Scientist: The target is a DUF465 domain-containing protein from Xanthomonadales, possibly just one domain of it, and the binder is a nanobody.

Target sequence: MFENQQRDDVEKFIGTSKDTRRLYFRHQELNDKLDNAGRGCLALSDEELRRMKMEKLQAKTQLERMWDTWQASGPH

Starting nanobody: QLQLVESGGGLVQAGGSMRLSCAASRNTERDPMGWHRQAPGKQRELVAKIFLSSTTYADSVKGRFTISRDNTKNTVYLQMNSLKVEDTAVYYCAADSVDSDPDYWGQGTQVTVSS

A model of the two together, with the target as the first chain:
């Protein structure tokens, strides 16, 4: 998440609130689980895969909105 | 449920150095951690904070104090160099929301800097 951004800025952003931290680390967890499932290292049902892919997309979208708001609020 | 225990405080001469430790009861790698201090008759103030690799310091301690962590020991450190009498305070380890109203505090450790 945010691979094209400066690491110090991303870490400042994640640290801004409990909700941002929770959402960021949940997205990381879903990404890791989906990667493991794609490699055959974790068995997930088709329903679980669909649900996790949807949750990952929702988390990404919300983090991007929160990032844009944070960036617009001034220097950090 | 997070317990924080500070150690390493004591008496030190001005110009000296001291390292404080904050042992956490669980992994805090994903939590903001920090140090506050409270001098007699003053409000508690943020001294330093760390989250992941990002660190921030109060202007009064920049260049003299260094916050760090060892995630394998669940411990956060405050290295204090070039100590001044005005650094005399009770130092508190804090976690989560460390900028404003931390959710967790340690019991505090006294640092006394004598001239």
């Amino acid at each position: 998440m945010f691979e094209n951004q400066q690491r110090d800025d991303v870490e400042k952003f994640i640290g801004t609130s409990k909700d941002t931290r929770r959402l960021y680390f949940r997205h990381q967890e879903l990404n890791d689980k989906l990667d493991n499932a794609g490699r055959g290292c974790l068995a997930l049902s088709d329903e679980e895969l669909r649900r996790m892919k949807m949750e990952k997309l929702q988390a990404k979208t919300q983090l991007e909105r929160m990032w844009d708001t944070w960036q617009a609020s001034g220097p950090h | 449920q997070l317990q924080l225990v500070e150690s390493g405080g004591g008496l030190v001469q001005a110009g000296g150095s001291m390292r404080l430790s904050c042992a956490a009861s669980r992994n805090t790698e994903r939590d903001p951690m920090g140090w506050h201090r409270q001098a007699p008759g003053k409000q508690r103030e943020l001294v330093a904070k760390i989250f992941l690799s990002s660190t921030t310091y109060a202007d009064s301690v920049k260049g003299r104090f260094t916050i760090s962590r060892d995630n394998t020991k669940n411990t956060v450190y405050l290295q204090m160099n070039s100590l001044k009498v005005e650094d005399t305070a009770v130092y508190y380890c804090a976690a989560d929301s460390v900028d404003s109203d931390p959710d967790y505090w340690g019991q505090g450790t006294q640092v006394t800097v004598s001239s």

How does the starting design sit?

Colleague: Every structure and outcome here is a prediction, and none rests on a binding measurement. Numbering runs sequentially along each chain, with no antibody scheme. The nanobody lies against a helical surface. In CDR1, Arg30 rests on target Phe25 and Pro32 on target Arg21. In CDR2, Phe51 spreads over target Glu11, Ile14, Gly15, Arg21 and Phe25, while Leu52 touches Glu11 and both Ser53 and Ser54 hydrogen-bond to it. In CDR3, Asp96 lies against target Lys18 and forms a salt bridge with Arg21, and binder Asp103 pairs with that same lysine.

Scientist: What does Arg30Gln/Ser54Thr do in the first round?

Colleague: Predicted affinity is lower, so the starting design remains the running best. Arg30 covers target Phe25 and Ser54 has a backbone hydrogen bond with target Glu11, but the variant cannot be placed reliably, so I cannot say which contact suffers.

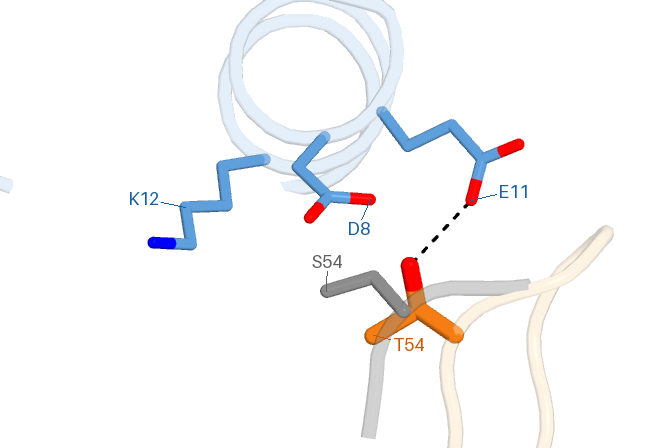
Ser54Thr near target Asp8, Glu11 and Lys12, with the old side chain gray, the new one orange and target residues blue. Dashes in these pictures mark polar contacts in a single prediction; some don't hold up in repeat predictions, and the text doesn't count them.

Scientist: And Arg30Phe/Phe51Tyr/Leu52Tyr?

Colleague: The modelled interaction gets weaker, and the mutations are dropped. Tyrosine adds a hydroxyl where Phe51 meets target Ile14 and Gly15, and bulk where Leu52 meets target Glu11. Crowding is possible, but there is no dependable pose to show it, and Arg30Phe may contribute.

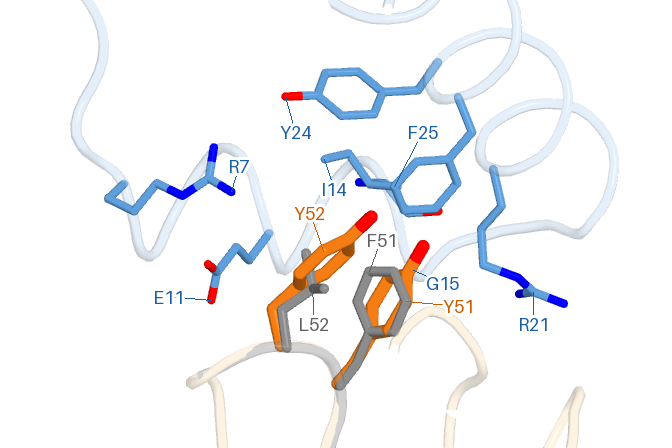
Phe51Tyr/Leu52Tyr laid onto the earlier pose, with target Arg7, Glu11, Ile14, Gly15, Arg21, Tyr24 and Phe25.

Scientist: How does Ser54Asn/Asp96Ser fare?

Colleague: The predicted effect is positive, and this becomes the running best. Asn54 keeps the backbone hydrogen bond with target Glu11 and also reaches target Lys12. Ser96 gives up aspartate's contact with target Lys18 and replaces the salt bridge to Arg21 with a hydrogen bond. The longer reach at 54 may outweigh that loss, though neither mutation is tested alone here.

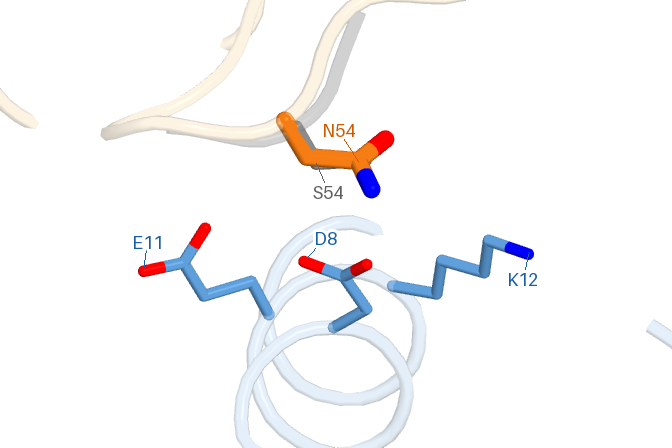
Ser54Asn beside target Asp8, Glu11 and Lys12.

Scientist: On that design, what about Phe51Leu/Ser97Ala?

Colleague: Predicted affinity is much lower, and neither is kept. In the running best, Phe51 covers target Glu11, Ile14, Gly15 and Arg21, whereas Ser97 in CDR3 has no lasting contact. That casts suspicion on losing the ring, but the variant's placement is too uncertain to confirm it.

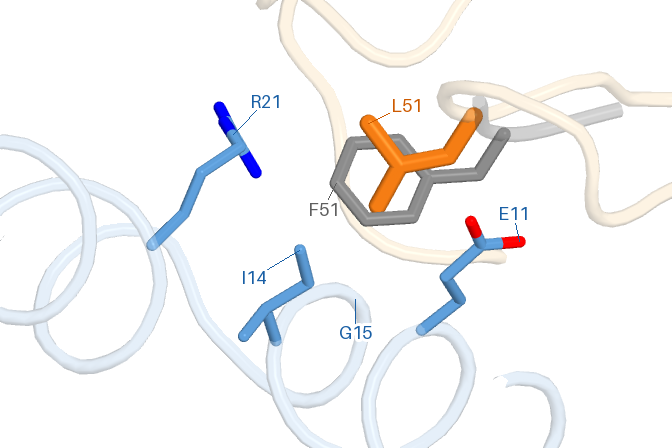
Phe51Leu with target Glu11, Ile14, Gly15 and Arg21.

Scientist: What happens with Ser53Asp/Ser97Ala?

Colleague: The modelled interaction gets far weaker, so the running best stands. Ser53 holds target Glu11 through both backbone and side-chain hydrogen bonds. Aspartate would put a negative charge beside that glutamate, which this version of the interface may tolerate poorly. No trustworthy pose emerges, and the two mutations cannot be separated.

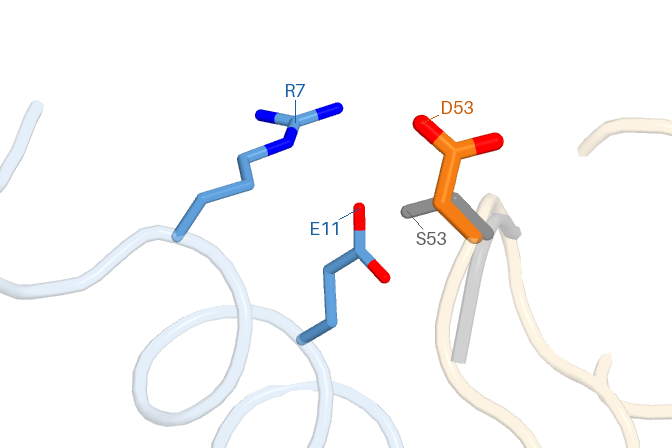
Ser53Asp near target Arg7 and Glu11.

Scientist: And Leu52Pro/Ser53Gly?

Colleague: That pair has a large negative predicted effect and is discarded. It replaces two CDR2 side chains that engage target Glu11. Proline also restricts the backbone while glycine loosens it, so the loop may change shape, although the prediction does not settle on a binding arrangement.

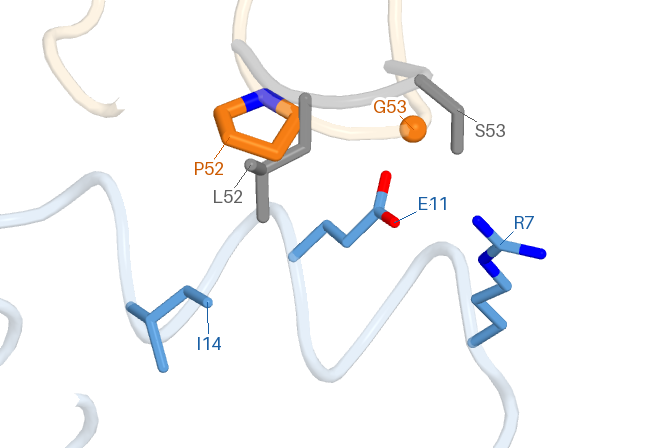
Leu52Pro/Ser53Gly laid onto the earlier pose, with target Arg7, Glu11 and Ile14.

Scientist: What does Phe51Leu do by itself?

Colleague: Predicted affinity is far lower, so Phe51 stays for this round. The new contacts are unresolved, but the smaller leucine presumably covers less of the target between Glu11 and Arg21, and this design may have too little support elsewhere. Phe51Leu is thus enough to account for the earlier loss alongside Ser97Ala.

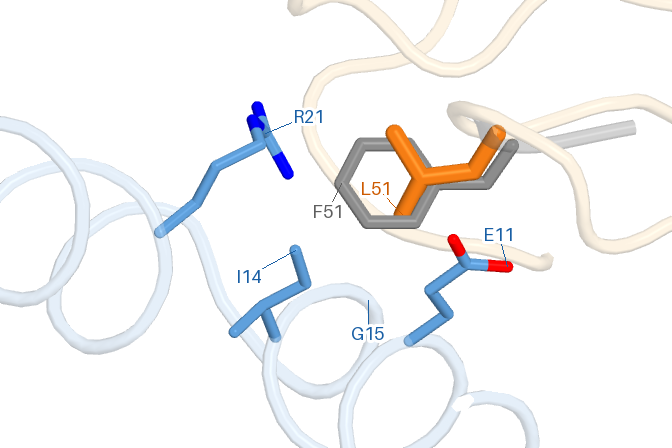
Phe51Leu among target Glu11, Ile14, Gly15 and Arg21.

Scientist: How about Arg30Trp/Ser53Gln?

Colleague: The predicted effect is strongly negative, and neither carries forward. Both enlarge a contacting residue, one over target Phe25 and one at target Glu11. Glutamine may be too long to reproduce serine's hydrogen bonds, but without a credible pose the cause stays open.

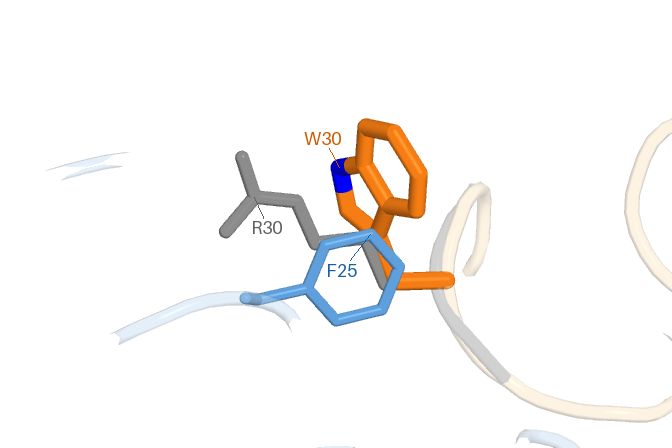
Arg30Trp laid onto the earlier pose, beside target Phe25.

Scientist: What comes of Ser53Asp/Val98Ile/Ser100Ala?

Colleague: A weaker modelled interaction, leaving the running best in place. Of the original residues, only Ser53 has steady contacts, its hydrogen bonds to target Glu11. Disturbing those could matter, but so could reshaping CDR3 at 98 and 100, and where this variant sits is unclear.

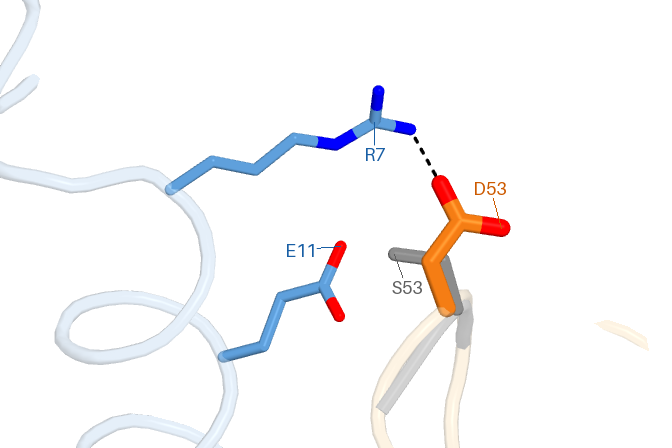
Ser53Asp with target Arg7 and Glu11.

Scientist: And Pro32Ile/Phe51Leu/Val98Ile?

Colleague: Predicted affinity is much higher, and all three enter the running best. Ile32 rests on target Arg21, as proline did. Leu51 keeps target Ile14 and Arg21 but lets go of Glu11 and Gly15. Where valine had no steady contact, Ile98 lies against target Arg21 and Arg22, with a backbone hydrogen bond to the latter. Elsewhere, binder Ser97 and Ser100 gain backbone hydrogen bonds with target Lys18, and Arg30 gains a hydrogen bond to target Gln28.

Arginine has a long hydrocarbon stem that suits nonpolar neighbours, so the isoleucines may help seat CDR3 and make the ring at 51 dispensable. The credit belongs to the combination, since Phe51Leu alone lowers predicted affinity and Val98Ile also appears in the preceding round.

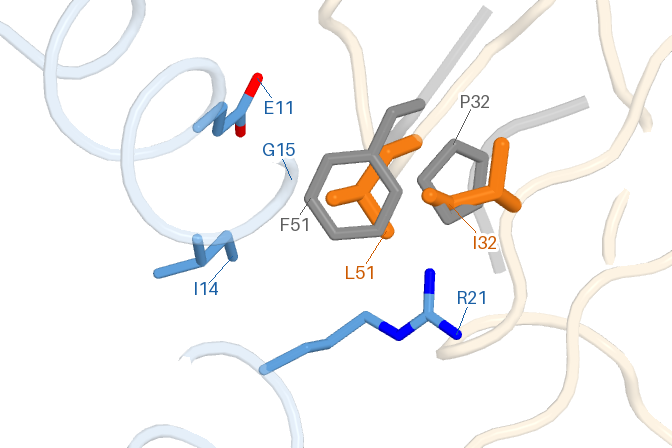
Pro32Ile/Phe51Leu with target Glu11, Ile14, Gly15 and Arg21.

Scientist: What does Ser96Asp do from there?

Colleague: The modelled interaction gets stronger, so the original aspartate returns to the running best. Ser96 only hydrogen-bonds to target Arg21, whereas Asp96 keeps the backbone bond and forms salt bridges with both Lys18 and Arg21. A negative charge plausibly suits this spot between two positive ones. Binder Asp101 also gains a salt bridge with target Arg22, and Arg30 a backbone hydrogen bond with target Arg21.

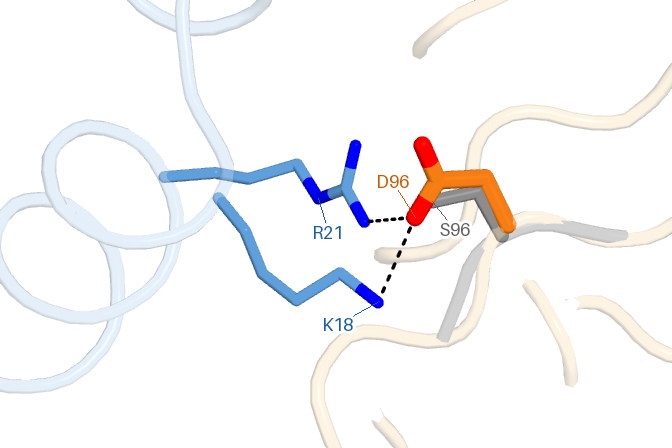
Ser96Asp with target Lys18 and Arg21.

Scientist: What about Ile32Asp/Ser53Glu/Ile98Asp?

Colleague: Predicted affinity falls sharply, and the set is rejected. Both isoleucines lie against target Arg21, and Ile98 against Arg22 too, so aspartates probably sacrifice nonpolar contact that opposite charge cannot replace. Glu53 also brings an acid toward target Glu11. With no reliable structure, these remain inferences.

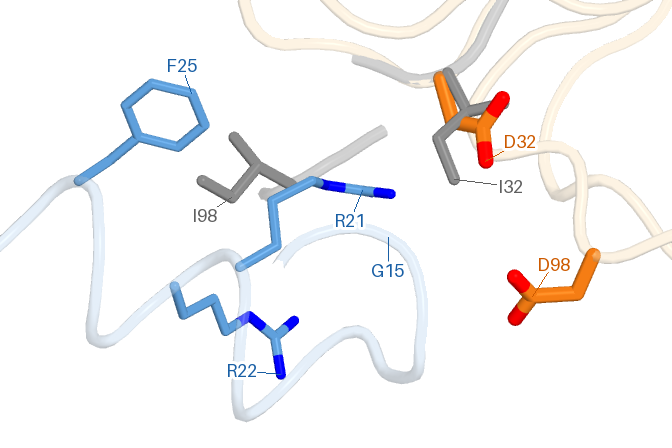
Ile32Asp/Ile98Asp laid onto the earlier pose, with target Gly15, Arg21, Arg22 and Phe25.

Scientist: And Ser100His?

Colleague: The predicted effect is about neutral, and Ser100 stays. Histidine makes the same backbone hydrogen bond with target Lys18, which suggests that the side chain matters little at this CDR3 position.

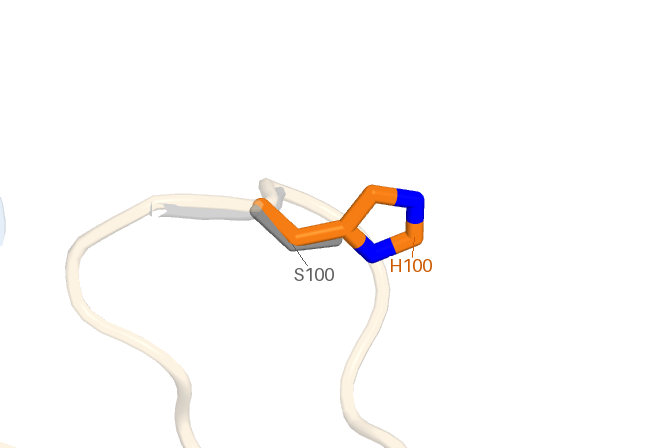
Ser100His, with no target residue close enough to be drawn.

Scientist: How does Ser53Phe/Asp101Trp turn out?

Colleague: The modelled interaction weakens, so neither is adopted. Phe53 leans on target Arg7 and Glu11 and retains the backbone bond, but loses serine's side-chain hydrogen bond. In CDR3, Trp101 touches target Lys18 at the cost of aspartate's backbone bond to it and its salt bridge with Arg22. The added aromatic surface apparently fails to repay the lost polar contacts.

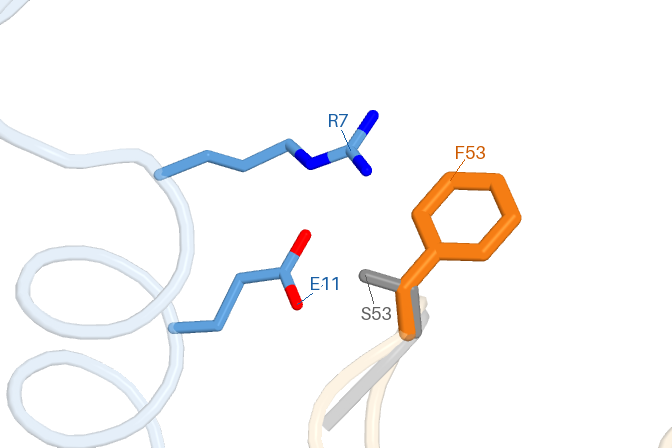
Ser53Phe beside target Arg7 and Glu11.

Scientist: What about Ser97Ala/Asp101Gly?

Colleague: Predicted affinity is higher, making this the running best. Both positions keep their backbone hydrogen bonds with target Lys18, while the salt bridge from 101 to target Arg22 disappears. The contacts alone do not explain the gain. Smaller residues might let CDR3 settle more comfortably, but neither mutation is isolated.

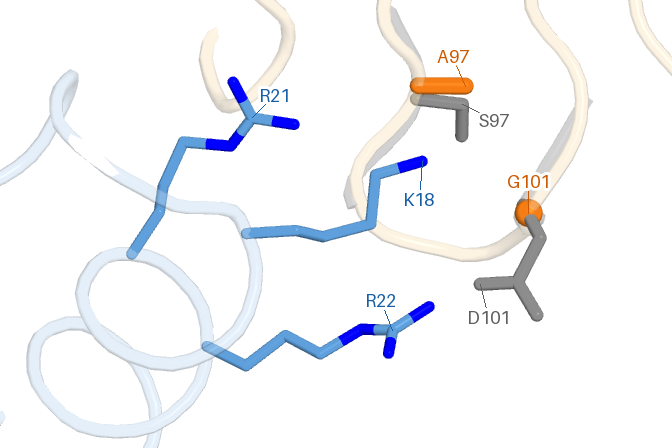
Ser97Ala/Asp101Gly with target Lys18, Arg21 and Arg22.

Scientist: And Ser53Asp on its own?

Colleague: The modelled interaction is essentially unchanged, so Ser53 is retained. Asp53 keeps the backbone bond with target Glu11, loses the side-chain bond and forms a salt bridge with target Arg7. It also sits close to the like charge of Glu11, so attraction and repulsion may roughly cancel. The earlier losses involving Ser53Asp come with other mutations and a different CDR3.

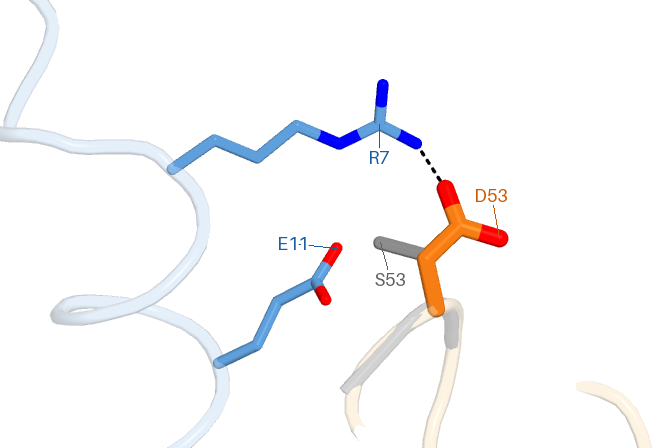
Ser53Asp alongside target Arg7 and Glu11.

Scientist: Which design is best overall?

Colleague: The one carrying Pro32Ile/Phe51Leu/Ser54Asn/Ser97Ala/Val98Ile/Asp101Gly. Its predicted affinity is far higher than the starting design's, and its interface is modelled with confidence.

Final nanobody: QLQLVESGGGLVQAGGSMRLSCAASRNTERDIMGWHRQAPGKQRELVAKILLSNTTYADSVKGRFTISRDNTKNTVYLQMNSLKVEDTAVYYCAADAIDSGPDYWGQGTQVTVSS

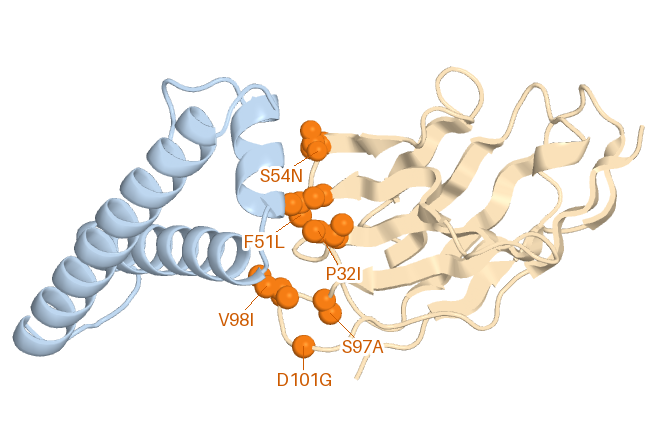
The whole final complex, with the target pale blue, the binder pale orange and side chains that differ from the start as orange spheres.

Scientist: So what does this target want from a binder?

Colleague: The predictions favor aliphatic side chains around target Arg21, supplied together by Ile32, Leu51 and Ile98, which between them also cover target Ile14, Arg22 and Phe25. Leucine at 51 is favored only in that company. They also favor aspartate at 96, bridging target Lys18 and Arg21, and a CDR3 that holds Lys18 through backbone hydrogen bonds at 97, 100 and 101. Alanine at 97 and glycine at 101 do well as a pair, while 100 accepts serine or histidine.

Around target Glu11, the preferred CDR2 has Leu52 for packing, a small polar residue at 53, and Asn54, which also reaches target Asp8 and Lys12. Binder Arg30 stays on target Phe25, although its replacements are only ever tested with other mutations.

The predictions argue against acids at 32 and 98, long or bulky residues at 53, and proline with glycine at 52 and 53. Each of those warnings comes from combined mutations, so it applies most firmly to the combinations tried.